The target is the histone H3-K79 methyltransferase of Emiliania huxleyi: MLTLSQRLQSASNLLSSAYVDSYSDRMMVGRRAQLGESMVWRSTLSAEPDNGHLTYGEFDLAFFGALVDRALARPAGRREPETFVDVGSGCGRLVLAASCVWPELARAAGVETCADLHMMAVRAQARASLPRCDFVHGDALQAMREGGPLDDATVVFCYSSAWASEGGALTDFSELVGCCCLPGCRVVVTDKWLECDGSCGEFALIDEVEGPNRETGGSVGYIYEFEMKNKSLAFAIRGAPSGHRAPSGQSMHGNW

The starting design is a helical minibinder of 85 residues: MDDLFARFRRALDSIPDDEELFLYLWQEFKKSVLAARLLLEGEERRRYIREAARRMREFFEANRDRVGRYVEEYGVMEEVEELER

The target site combines nonpolar residues, including L141, M144, C179 and M228, with the acidic E146, D151 and E175. The binder meets it mainly through helix 2. Every structure and effect here is a computed prediction, and real binding may differ. Each candidate carries mutations in the binder and is compared with the parent sequence, the best design so far.

Binder Y74, in helix 3, rests against target M228. Does Y74M compromise recognition of the target? No, predicted recognition improves, and this becomes the parent sequence. Methionine keeps the contact while the binder shifts, bringing its Q27 against target C179 and its L38 against target L141, although its K31 loses a salt bridge to target D151. A flexible side chain may let helix 2 settle more closely.

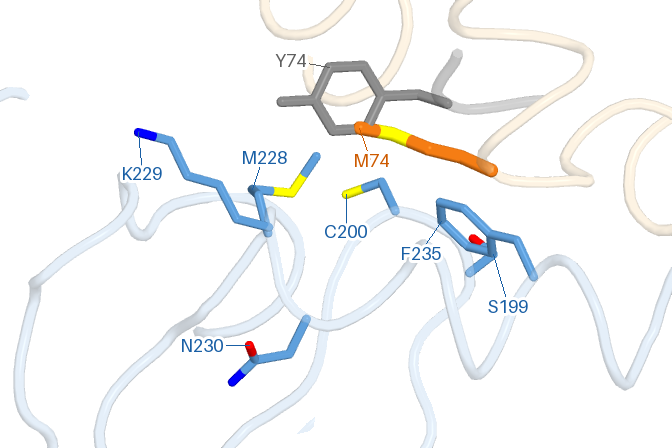
Y74M, with the old side chain gray, the new one orange, and target residues including M228, K229 and N230 blue. Here and below, any dashes link polar atoms that lie close in one sampled model; the text counts only contacts that most of the models share.

Binder L23 touches target P183 and M228, binder R37 pairs with target E175, and G75, in a binder loop, has no steady partner. If L23V+R37L+G75M were adopted, would it be worth keeping? No, predicted binding declines sharply, and the binder cannot be placed reliably. A shortened nonpolar contact, a lost charge pair or a stiffer loop could each be responsible.

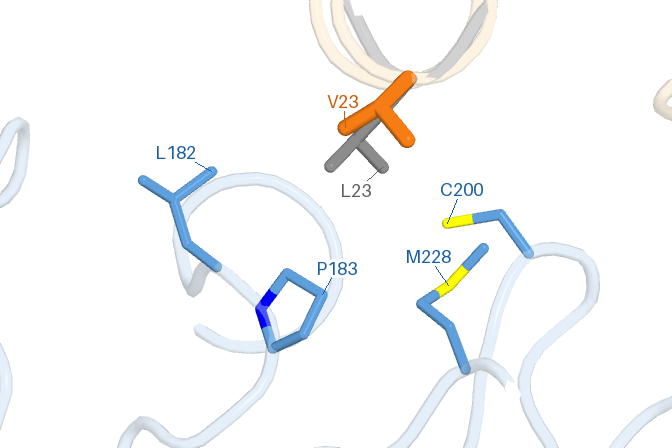
L23V overlaid on the parent's pose, near target L182, P183 and M228.

Binder W26, in helix 2, lies against target S199. Is W26L harmful or helpful? Very harmful, according to the prediction, which finds no convincing arrangement for the pair. Leucine probably cannot replace the broad surface that tryptophan offers this target loop.

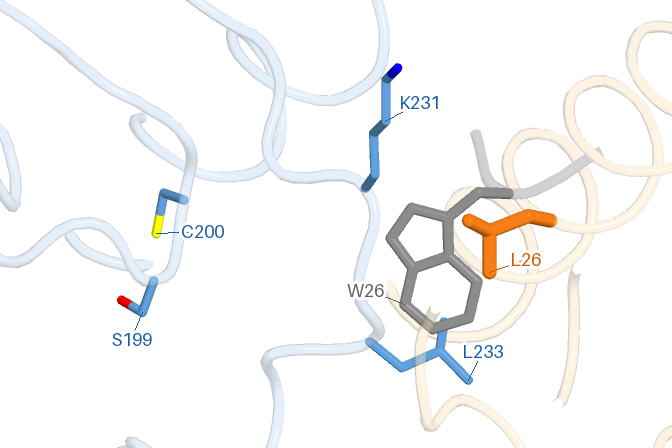
W26L beside target S199, C200, K231 and L233.

Next door, binder Q27 touches target C179 and hydrogen-bonds to the backbone of target C181. Weaker or stronger: the binder with Q27Y? Much weaker, as modelled, with no dependable docking. A rigid ring may fit poorly where a flexible polar side chain reaches in to the backbone.

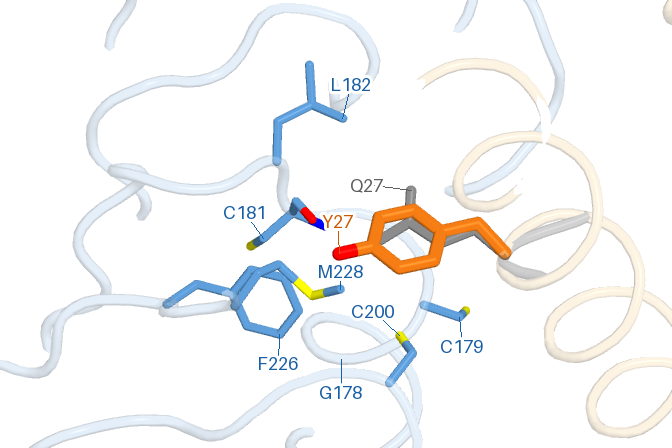
Q27Y overlaid on the parent's pose, near target G178, C179 and C181.

Binder E79, in helix 4, hydrogen-bonds to target S199. What would you expect E79V to do to the strength of binding, if anything? Strengthen it, the prediction says, so it joins Y74M in the parent sequence. Valine only grazes target N230, S232, L233, F235 and A236, but the pose changes: binder R7 and Y24 now press against target E146, with Y24 adding a hydrogen bond. The benefit may come largely from this repositioning.

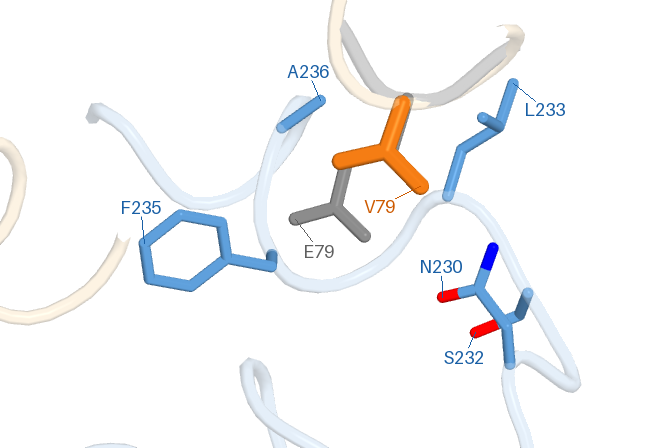
E79V near target N230, L233 and F235, with the earlier binder overlaid on the new pose.

Binder L34, in helix 2, sits among target W41, M144, E175 and C179. Does L34Y compromise recognition? Yes, predicted recognition suffers. On the target, tyrosine trades W41 for L176 and hydrogen-bonds to the backbone of D172. These contacts alone do not explain the decline.

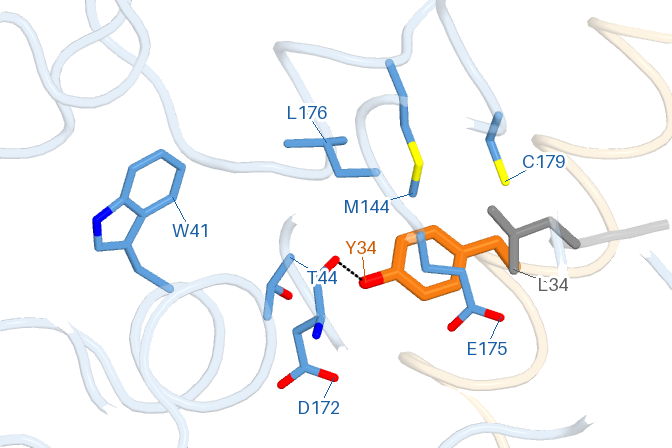
L34Y among target W41, M144, D172, E175 and L176.

Return to that leucine, with the same neighbours. Would L34F be worth keeping for binding purposes? Not especially; predicted binding barely changes, and leucine stays. Phenylalanine meets target M144, D172, E175 and L176, while a shift costs binder R7 its packing against target E146. Since a ring is tolerated, tyrosine's difficulty may be the cost of partly burying its hydroxyl.

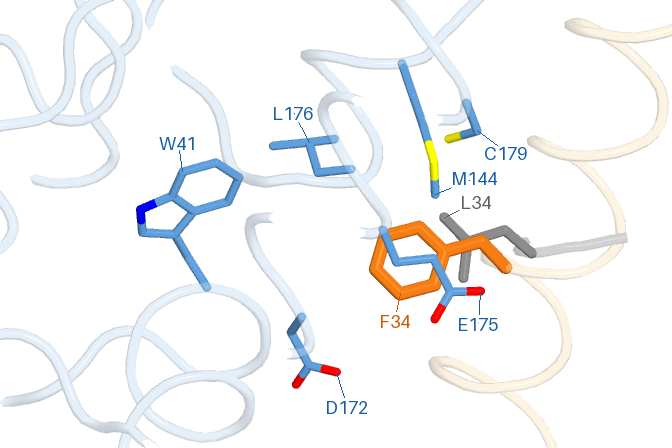
L34F among target M144, D172, E175 and L176.

In the current parent sequence, K31 of helix 2 lies along target M144, C179 and C180, hydrogen-bonds to the M144 backbone and forms a salt bridge with target D151. Is K31L harmful or helpful? Severely harmful, apparently: no credible complex is predicted. Leucine can imitate lysine's hydrocarbon stem, but it lacks the charged tip that probably secures this position.

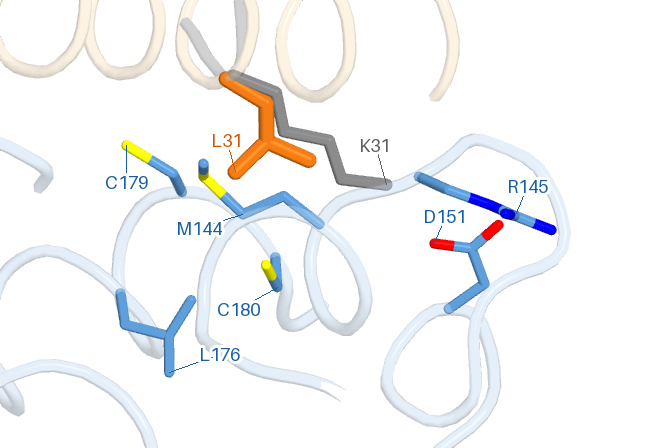
K31L overlaid on the parent's pose, near target M144, D151 and C180.

Binder R7 pairs with target E146, and binder R37 with target E175 and the F235 backbone. Binder K30 bonds to the backbone of target G178 and C200 and touches C179. Weaker or stronger: the binder with R7M+K30M+R37A? Far weaker in the prediction, which leaves its placement uncertain. Removing three positive charges facing an acidic site is a plausible cause, though we cannot apportion the blame.

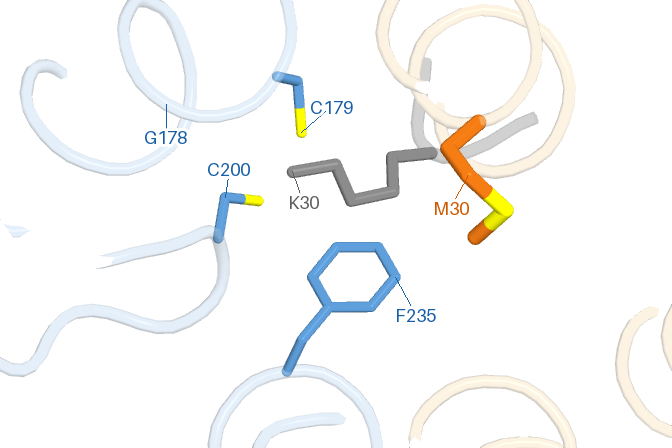
K30M overlaid on the parent's pose, near target G178, C179, C200 and F235.

Binder E82, in helix 4, leans on target A236. What, if anything, should E82D do to binding? It is predicted to weaken it. The shorter aspartate holds no steady contact, and the binder moves. Its Q27 gives up backbone bonds to target G178, C179 and C181 for one to C180, while its K31 gains one to target R145. A small change at the edge may thus disturb the centre.

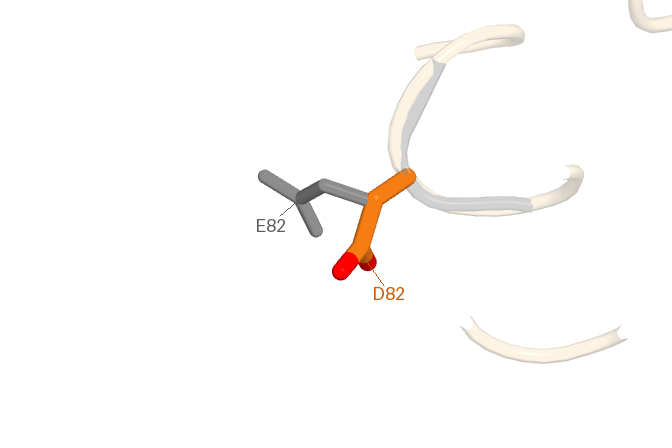
E82D, with the earlier binder overlaid on the new pose and no target residue close enough to draw.

Binder R7 and Y24 both hold target E146, while R45, in binder helix 3, brushes target A240 and R245. Does R7H+Y24N+R45M compromise recognition? Yes, badly, as computed. Histidine still touches and hydrogen-bonds to E146, but the salt bridge is gone, and the other two new residues find no lasting partner. The binder shifts, and its Q27 loses contact with target G178, C181 and M228. A looser hold on E146 may contribute, but no mutation is tested alone.

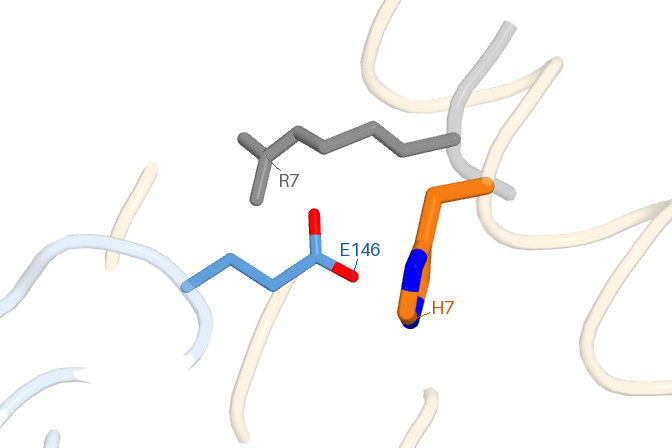
R7H beside target E146.

Binder Q27 bonds to the backbone of target G178, C179 and C181, binder R37 engages target E175 and F235, and binder M74 meets target M228 and N230. If Q27R+R37K+M74Y were adopted, would it be worth keeping? Yes, predicted binding improves, and this candidate becomes the parent sequence. In a shifted pose, R27 forms a salt bridge and a backbone hydrogen bond with target D151 and lies against target C180. K37 preserves the pairing with target E175, and binder F22 joins the restored Y74 on target M228. The new charge pair is an attractive explanation, but the credit belongs to the set.

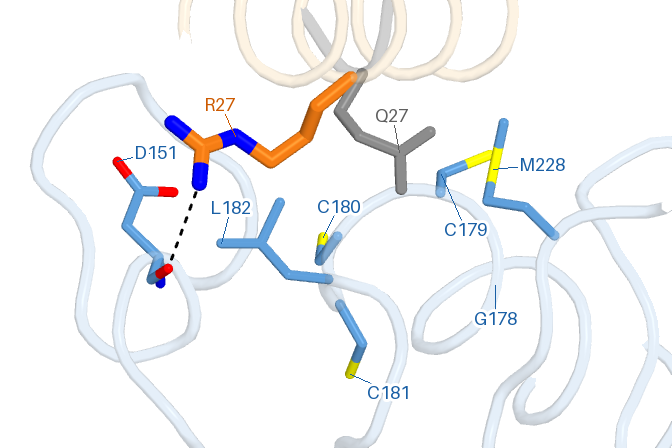
Q27R near target D151, C179, C180 and C181.

Binder E78, in helix 4, makes no consistent contact with the target. Is E78A harmful or helpful? Neither, by prediction, and it is not carried forward. Alanine finds no partner either, so this position probably contributes little to the interface.

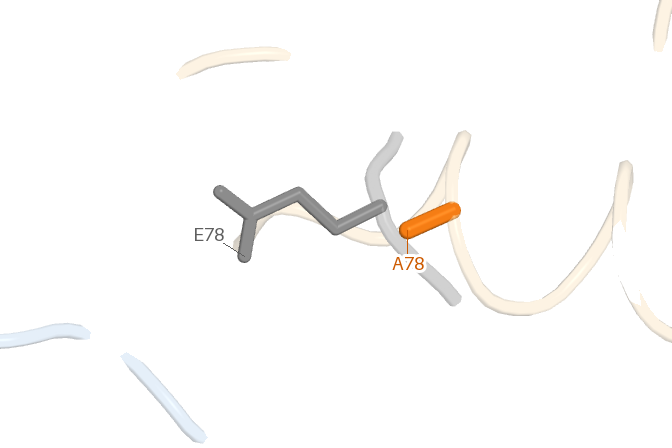
E78A, with no target residue close enough to draw.

Binder Y74 once again rests on target M228. Weaker or stronger: the binder with Y74Q? Neither, as modelled, so tyrosine stays. Glutamine keeps that contact and adds a hydrogen bond to the backbone of target K229. An aromatic ring seems unnecessary here.

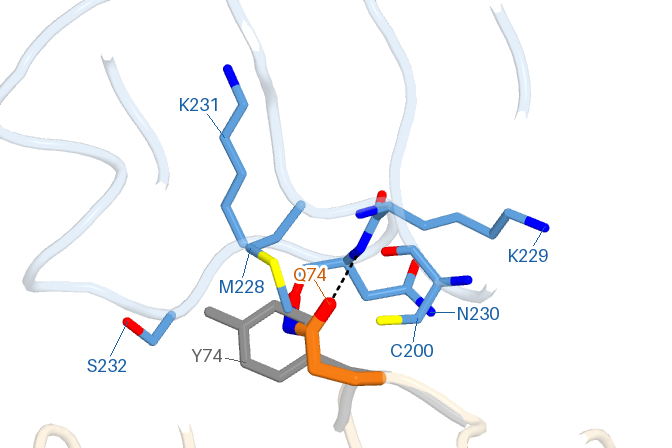
Y74Q near target M228, K229 and N230, with the earlier binder overlaid on the new pose.

Binder L23, in helix 2, sits against target P183. What would you expect L23A to do to binding, if anything? The prediction is weaker binding, and leucine is retained. Alanine loses the contact, presumably because a methyl group is too short to reach the proline ring.

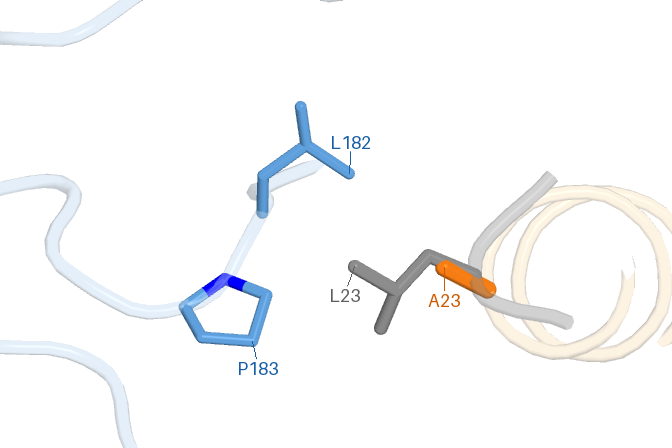
L23A beside target L182 and P183.

The best design overall differs from the start by Q27R+R37K+E79V and ranks far above it in predicted binding: MDDLFARFRRALDSIPDDEELFLYLWREFKKSVLAAKLLLEGEERRRYIREAARRMREFFEANRDRVGRYVEEYGVMEVVEELER

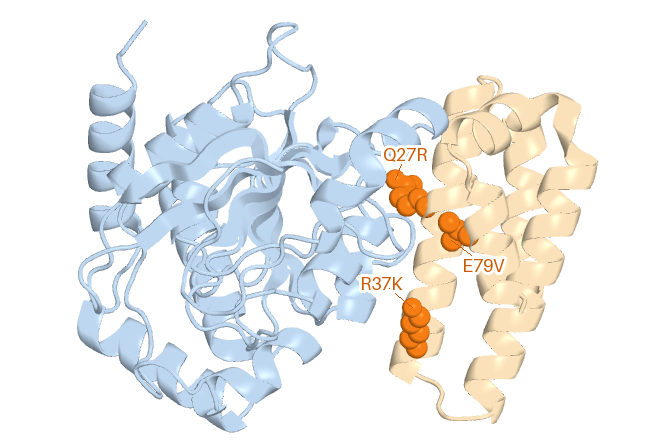
The whole final complex, with the target pale blue, the binder pale orange and the side chains that differ from the start as orange spheres.

So what does this target want from a binder? The predictions favor a helix 2 that presents long, positively charged side chains: R27 and K31 toward target D151, K37 toward target E175, and K30 toward the backbone of target G178 and C200. From helix 1, R7 joins binder Y24 around target E146. They also favor substantial nonpolar side chains alongside: leucine at 23 for target P183, leucine or phenylalanine at 34 for target M144 and L176, and tryptophan at 26, which joins binder F22 on target M228. Binder L38 and L39 cover target L141, though neither is varied here.

At the binder's margins, position 74 accepts tyrosine, methionine or glutamine, and valine is preferred to glutamate at 79. The predictions argue against stripping positive charge from the binding face, placing tyrosine at 27 or 34, and shortening the side chains at 23, 26 or 82.